Biochemist: The target is a bacterial translation elongation factor EFTu/EF1A C-terminal domain-containing protein.

Its sequence is: MITIRAKLNLYQDVRQTPFISGYRPTFDLGKGLTSGRILLLNNKKSFLPGEEDEVEINFLSKEFLGTKFKVGEKVMFTEGLTPVGEIEILKILSID

The starting minibinder is: MMSRKELVKFADELADHVYKQGFENAGDSGASEAYFYLSSIFNGYVGGANPAETVKNLEKLLNNKEMKEAFETKLSKEDREQVKKAMKELKAYV

Predicted structure:
């Protein structure tokens, strides 16, 4: 399991509703698509459209990570084919 | 027809299943991509997206040439039927 700290920006006017911890959008980190599980921090209950805040993200497999898996990289994420936000990778916390 | 609560539970279980299938199909990028996209759509619904948004995202996915082909030829029959069932139930709330 791979864990990162990221700054997440949820686009305004794409999702109509907030998301909660456990949200699993799709990422392309340069080696194909994968899913990342988002954990909200500091007892935050939901992430509102238009909001920007730090989160933790878990990825299950190193196999799907790639050239964008590095600190400072900005990566869009989607629900299906719809872009819903982006992250900036701030820190790689663990690589299991 | 499913109630809202039943549909959320169904979508949650389906999202977890297709999430696992994305990893199980790592050797076939078309299959894994289709499964991961489906996971993100159903998990988005469970996380609060409304039925209209969810149906729109499903239709966008299944109208994409490559994803339609993967959905029809690379997902298991059972997985295709479960996705179609979820989409039908969601449309009832649009």
């Amino acid at each position: 399991m791979i864990t990162i700290r990221a700054k997440l920006n949820l686009y305004q006017d794409v999702r109509q509703t907030p998301f909660i911890s456990g949200y699993r959008p799709t990422f392309d980190l340069g080696k194909g698509l994968t899913s990342g599980r988002i954990l909200l921090l500091n007892n935050k209950k939901s992430f509102l459209p238009g909001e920007e805040d730090e989160v933790e993200i878990n990825f299950l497999s190193k196999e799907f990570l790639g050239t964008k898996f590095k600190v400072g990289e900005k990566v869009m994420f989607t629900e299906g084919l719809t872009p819903v936000g982006e992250i900036e990778i701030l820190k790689i916390l663990s690589i299991d | 027809m499913m109630s809202r609560k039943e549909l959320v539970k169904f979508a949650d279980e389906l999202a977890d299943h297709v999430y696992k299938q994305g990893f199980e199909n790592a050797g076939d990028s078309g299959a894994s991509e289709a499964y991961f996209y489906l996971s993100s759509i159903f998990n988005g619904y469970v996380g609060g997206a409304n039925p209209a948004e969810t149906v729109k995202n499903l239709e966008k996915l299944l109208n994409n040439k490559e994803m339609k082909e993967a959905f029809e030829t690379k997902l298991s029959k059972e997985d295709r039927e479960q996705v179609k069932k979820a989409m039908k139930e969601l449309k009832a709330y649009v």

Structural biologist: All the structures and effects on binding here are computed predictions, not measurements.

Biochemist: What does N43Q do in the binder's helix 2?

Structural biologist: It scores level with the start, so N43 stays. Asparagine lies against target Y23 and R24 and hydrogen-bonds to the R24 backbone. The longer glutamine still touches and bonds to R24 but lets go of Y23, and nearby packing shifts with no apparent net effect.

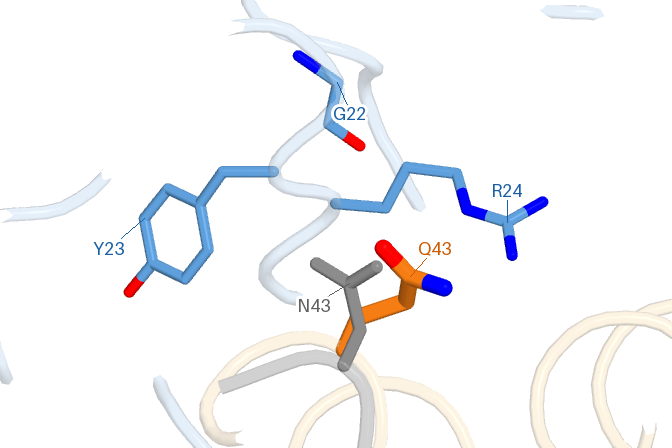
N43Q beside target G22, Y23 and R24, with the old side chain gray, the new one orange and target residues blue. The close-ups each come from a single predicted structure, whose polar contacts are dashed; the description keeps to bonds found in a majority of the models.

Biochemist: And N64L, in a binder loop?

Structural biologist: It is predicted to bind worse and is set aside. Both side chains rest on target L81, so that contact doesn't explain it. The cost may be indirect, since binder F36 loses target S35 and binder N43 loses target Y23.

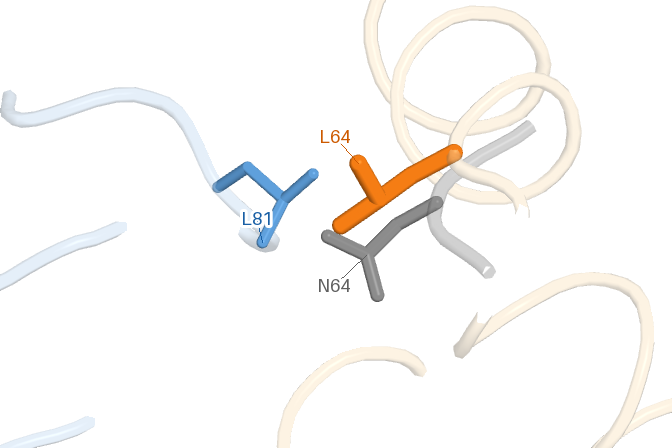
N64L beside target L81.

Biochemist: What about G44F in helix 2?

Structural biologist: The modelled interface deteriorates, so glycine remains. Its backbone hydrogen-bonds to target R15. Phenylalanine trades that bond for packing against target R15 and E79, while binder G48 and A49 lose their backbone bonds to target T17. A bulky ring probably holds this stretch of backbone away from its partners.

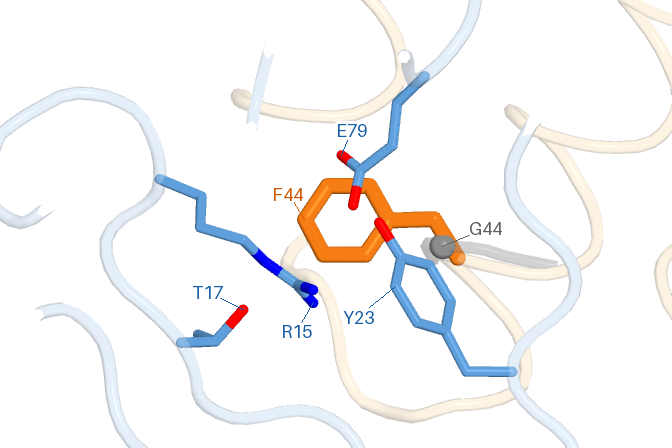
G44F with target R15, T17, Y23 and E79.

Biochemist: How does I41Y fare, on the same helix?

Structural biologist: It scores far below the start and is dropped. Isoleucine sits against target G80, where the lack of a side chain allows a close approach. Tyrosine may be too large for that space, but the variant cannot be placed reliably on the target, so its contacts are unknown.

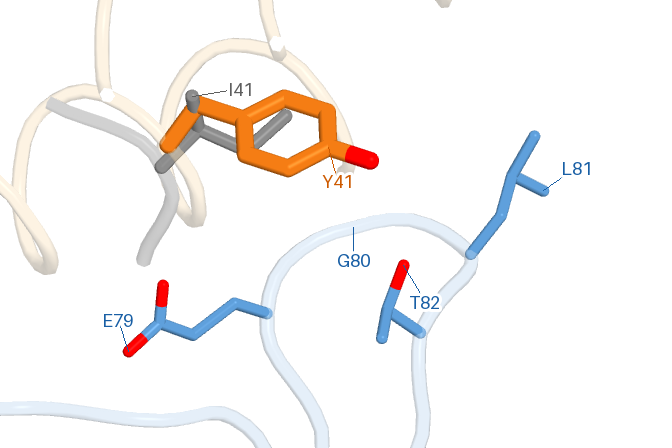
I41Y with target E79, G80, L81 and T82.

Biochemist: What happens with Y19E in helix 1?

Structural biologist: It is predicted to bind far better and becomes the working design. Tyrosine simply leans on target R24 and S35. Glutamate forms a salt bridge with R24 and a hydrogen bond to S35, while still touching the serine. A charged arginine and a hydroxyl seem better served by a polar partner than by an aromatic ring.

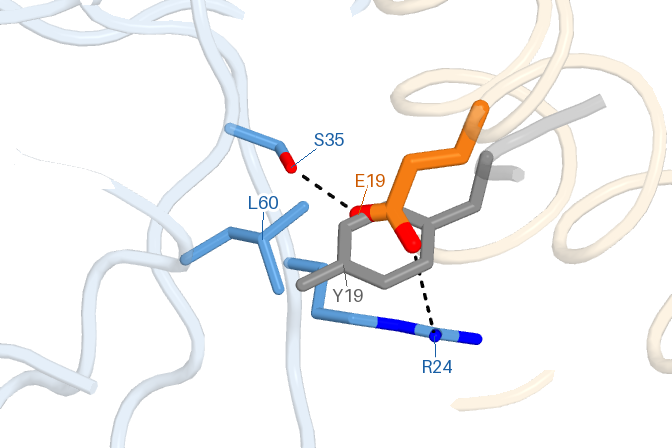
Y19E with target R24, S35 and L60.

Biochemist: On that background, what does E53F do in helix 3?

Structural biologist: The modelled interface improves, and F53 joins E19 in the working design. Glutamate hydrogen-bonds to target T17 and the Q16 backbone. Phenylalanine instead settles against target V14, R15, T82 and V84, and binder F36 picks up target F64. Covering the nonpolar valines plausibly outweighs the lost hydrogen bonds, for which water competes anyway.

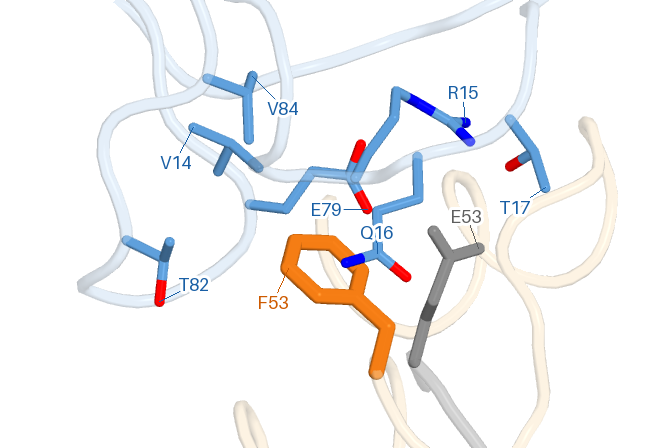
E53F with target V14, R15, Q16, T17, E79, T82 and V84.

Biochemist: And the binder loop mutation N50T?

Structural biologist: It is predicted to be tolerated, without a gain, so N50 stays. Asparagine only grazes target R15, Q16 and T17, and threonine just brushes T17. Neither appears to contribute much.

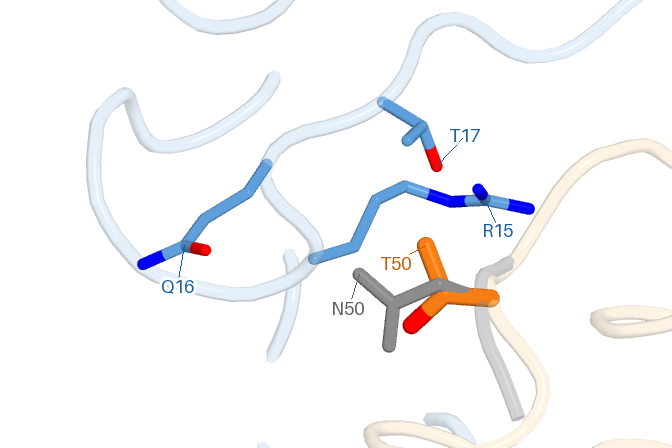
N50T near target R15, Q16 and T17.

Biochemist: What about F23Y in helix 1, together with G44K and N50Y?

Structural biologist: That combination is predicted to be severely damaging and is not kept. In the working design, F23 touches target L60 and F64, the G44 backbone bonds to target R15, and N50 is peripheral. The variant has no dependable placement to compare with. Losing glycine is a reasonable suspect given G44F, but these mutations aren't separated here.

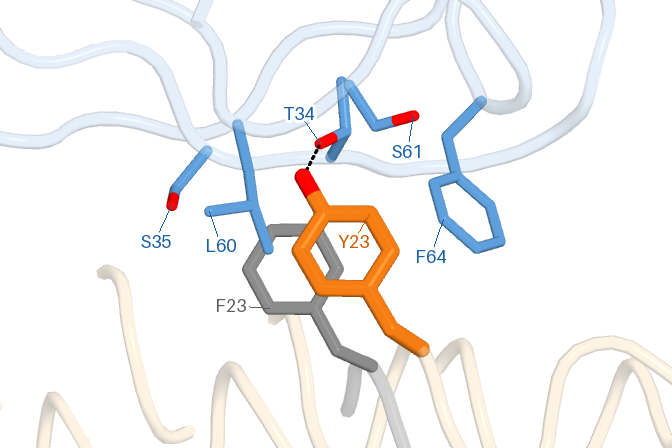
F23Y with target T34, S35, L60, S61 and F64.

Biochemist: How does D16A in helix 1 come out?

Structural biologist: It scores about the same, and the working design keeps D16. Aspartate makes a salt bridge to target R24, whereas alanine has no lasting contact, and binder F36 and Y37 shed some packing. The bridge may be dispensable because binder E19 also pairs with that arginine.

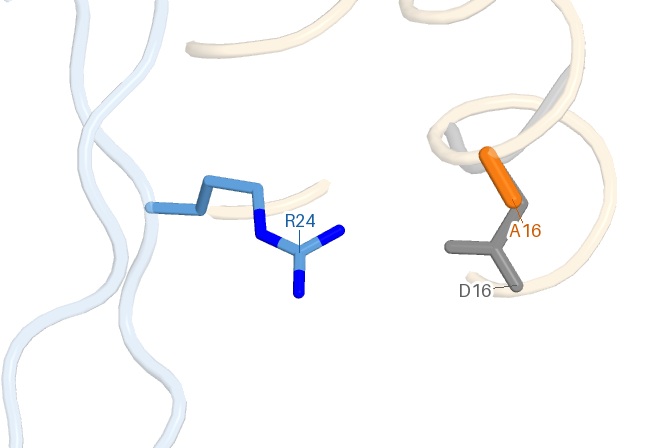
D16A beside target R24.

Biochemist: What of A49G, in the loop after helix 2?

Structural biologist: Predicted binding is essentially unchanged, so alanine stays. It skims target R15, T17 and E79, and glycine still skims R15 and T17. The methyl group seems to do little here.

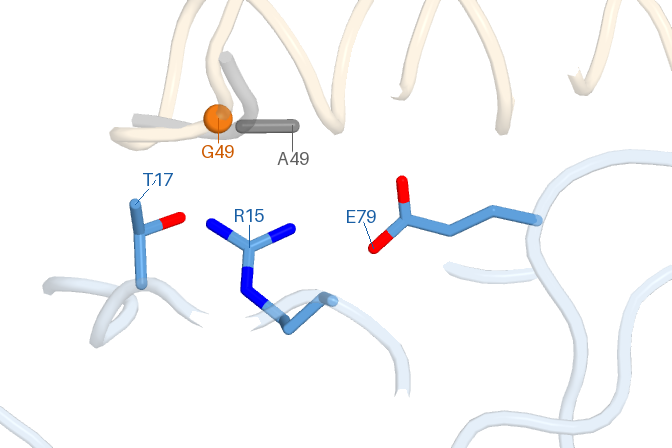
A49G near target R15, T17 and E79.

Biochemist: And F23M in helix 1?

Structural biologist: It scores alongside the working design and isn't adopted. Methionine reaches target L60 and F64 as phenylalanine does, and binder E19 gains a contact with L60. A flexible hydrophobic chain can apparently stand in for the ring on this greasy patch.

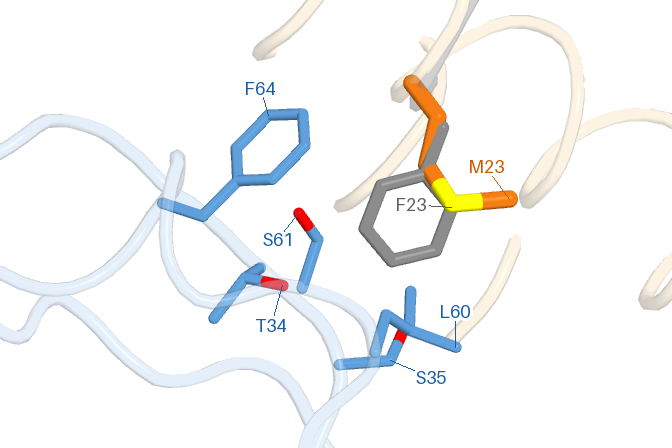
F23M with target T34, S35, L60, S61 and F64.

Biochemist: What happens when F36L and S40D in helix 2 accompany F53V?

Structural biologist: The variant is predicted to bind far worse and is discarded. Beforehand, binder F36 covers target L33, T34 and F64, and F53 covers the patch around target V14 and V84. Binder S40 nestles against target P25 and T26, hydrogen-bonding to T26 and the G80 backbone. No trustworthy arrangement emerges afterward. Burying a charge at position 40 could be costly, as could shrinking the rings, but the blame can't be assigned.

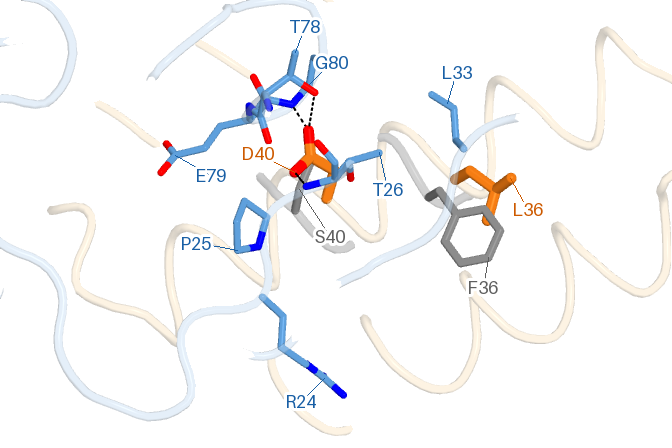
S40D and F36L with target R24, P25, T26, L33, T78, E79 and G80.

Biochemist: How about Y37F in helix 2?

Structural biologist: The modelled interface holds steady, and Y37 is retained. Either ring lies against target T26, L33, G80 and L81, which suggests that the ring does the work and the hydroxyl is optional.

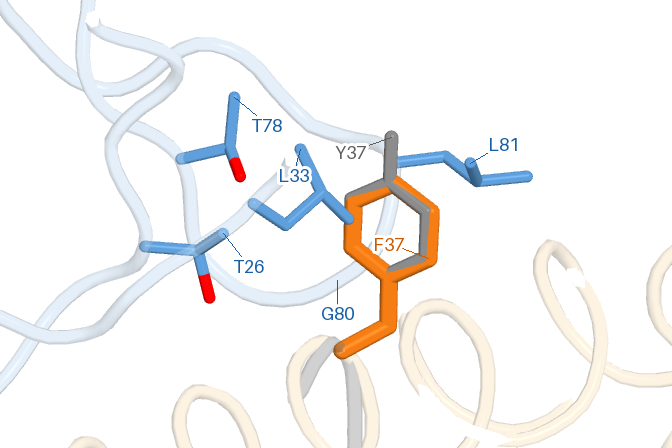
Y37F with target T26, L33, T78, G80 and L81.

Biochemist: And G22E and F23D in helix 1, with K60Q in helix 3?

Structural biologist: Together they score far below the working design, and none is kept. Binder G22 only grazes target F64, while F23 rests on target L60 and F64. Neither new acid holds a steady contact. Binder Q60 keeps lysine's contact with target L81 and adds a hydrogen bond to T82. Helix 1 seems to shift, as binder D12 now pairs with target R24 and R37, and binder V18 replaces A26 against target F64. Offering charge to a hydrophobic patch is a likely problem, though no mutation is isolated.

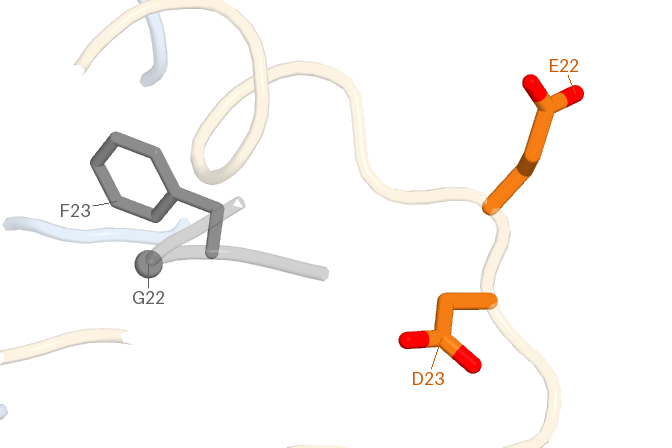
F23D and G22E, with the old binder overlaid on the new pose and no target residue near enough to draw.

Biochemist: What about F23Y and K60I, with G47K in helix 2?

Structural biologist: This set is predicted to be advantageous, and all three enter the working design. Binder Y23 keeps the packing on target L60 and F64, adding hydrogen bonds to target T34 and the S35 backbone. Where binder G47 hardly reaches the target, K47 lies along target I20, G22 and Y23 and bonds backbone to backbone with I20. Binder I60, like lysine, meets target L81, but with a wholly nonpolar side chain.

Binder N43 also gains contacts with target G22 and Y23, although some packing elsewhere on target F64 and T26 is lost. The credit belongs to the set, which also suggests that F23Y alone did not sink the earlier variant containing it.

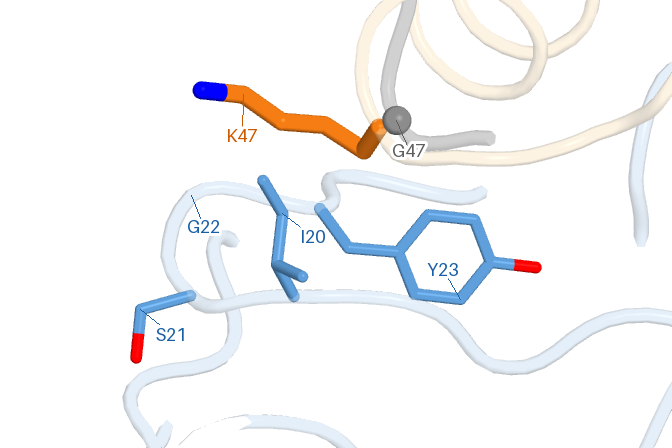
G47K with target I20, S21, G22 and Y23.

Biochemist: From there, what does I60L do?

Structural biologist: It scores about equally, so isoleucine stays. Leucine only brushes target L81 and T82, where isoleucine sits against L81, and binder F53 gains target E79. Snug packing at position 60 doesn't appear essential.

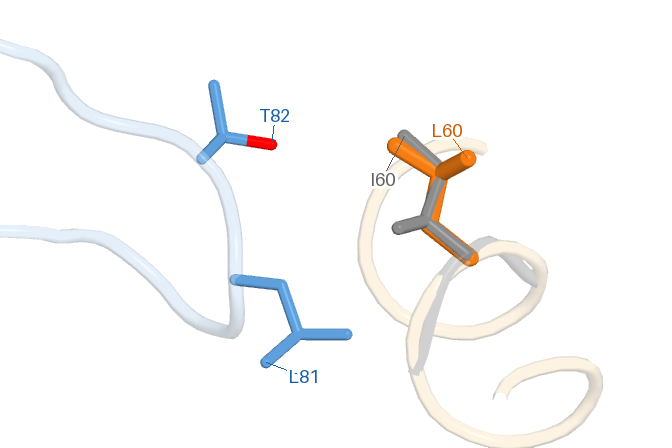
I60L beside target L81 and T82.

Biochemist: And E33D in helix 2?

Structural biologist: The mutation is predicted to be neutral and isn't carried forward. Both acids touch target L33, so a slightly shorter side chain seems to serve just as well.

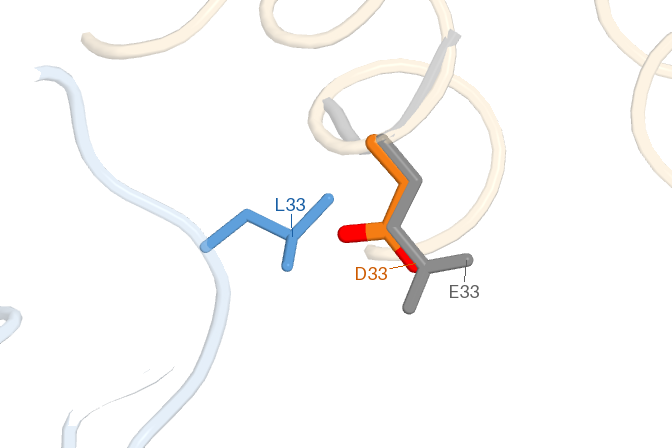
E33D beside target L33.

Biochemist: How do E19S, F36Q and K47H fare together?

Structural biologist: They are predicted to be tolerated, with no advantage, so the working design stands. Binder S19 gives up the salt bridge and the contacts with target S35, but hydrogen-bonds to target R24, as binder S39 now does too. Binder Q36 retains its backbone bond to target T26 and packing on L33, losing T34. Binder H47 preserves lysine's contacts and adds a bond to the target G22 backbone. Gains may be offsetting losses, so each mutation need not be neutral alone.

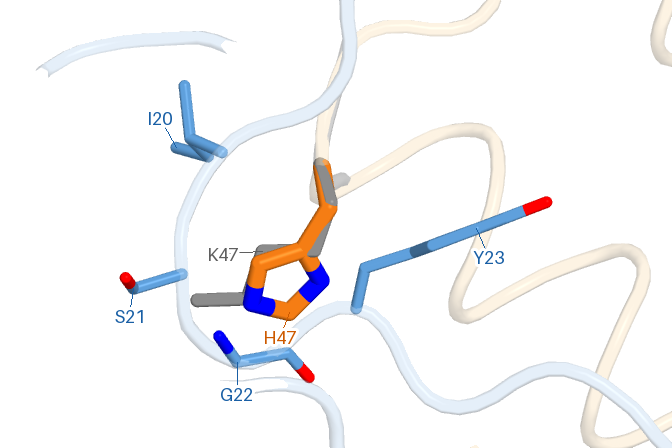
K47H with target I20, S21, G22 and Y23.

Biochemist: Which design is best overall?

Structural biologist: The one carrying Y19E, F23Y, G47K, E53F and K60I. It is predicted to bind far better than the start, with a confidently modelled interface.

Its sequence is: MMSRKELVKFADELADHVEKQGYENAGDSGASEAYFYLSSIFNGYVKGANPAFTVKNLEILLNNKEMKEAFETKLSKEDREQVKKAMKELKAYV

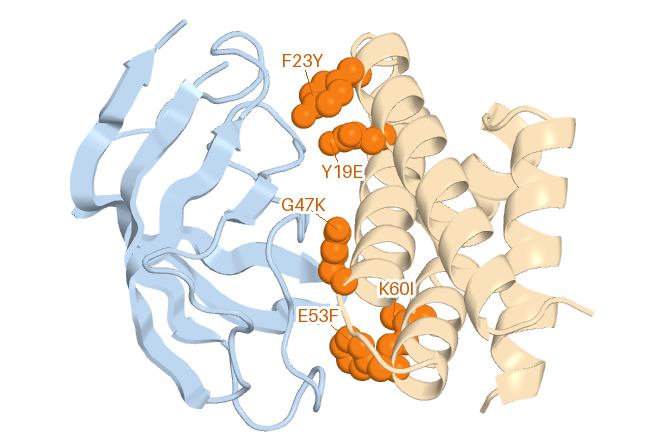
The whole final complex, with the target pale blue, the binder pale orange and side chains that differ from the start as orange spheres.

Biochemist: So what does this target want from a binder?

Structural biologist: The predictions favor a polar partner for target R24 at binder position 19, with glutamate the best supported, and phenylalanine at 53 against target V14 and V84. Those preferences rest on single mutations. Position 23 suits a side chain that can cover target L60 and F64, whether phenylalanine, methionine or tyrosine. Binder Y23, K47 and I60 are favored as a group, with position 47 lying along the target loop from I20 to Y23.

Helix 2 carries the middle of the interface through a backbone bond at 36, a ring at 37, small polar S40, closely fitted I41, an amide at 43 and glycine at 44. Binder positions 16, 33, 49, 50 and 60 accept the modest single mutations tried. The predictions argue against aromatic bulk at 41 or 44 and leucine at 64. Less certainly, because the evidence comes from combinations, they also disfavor acids at 22, 23 or 40 and lysine at 44.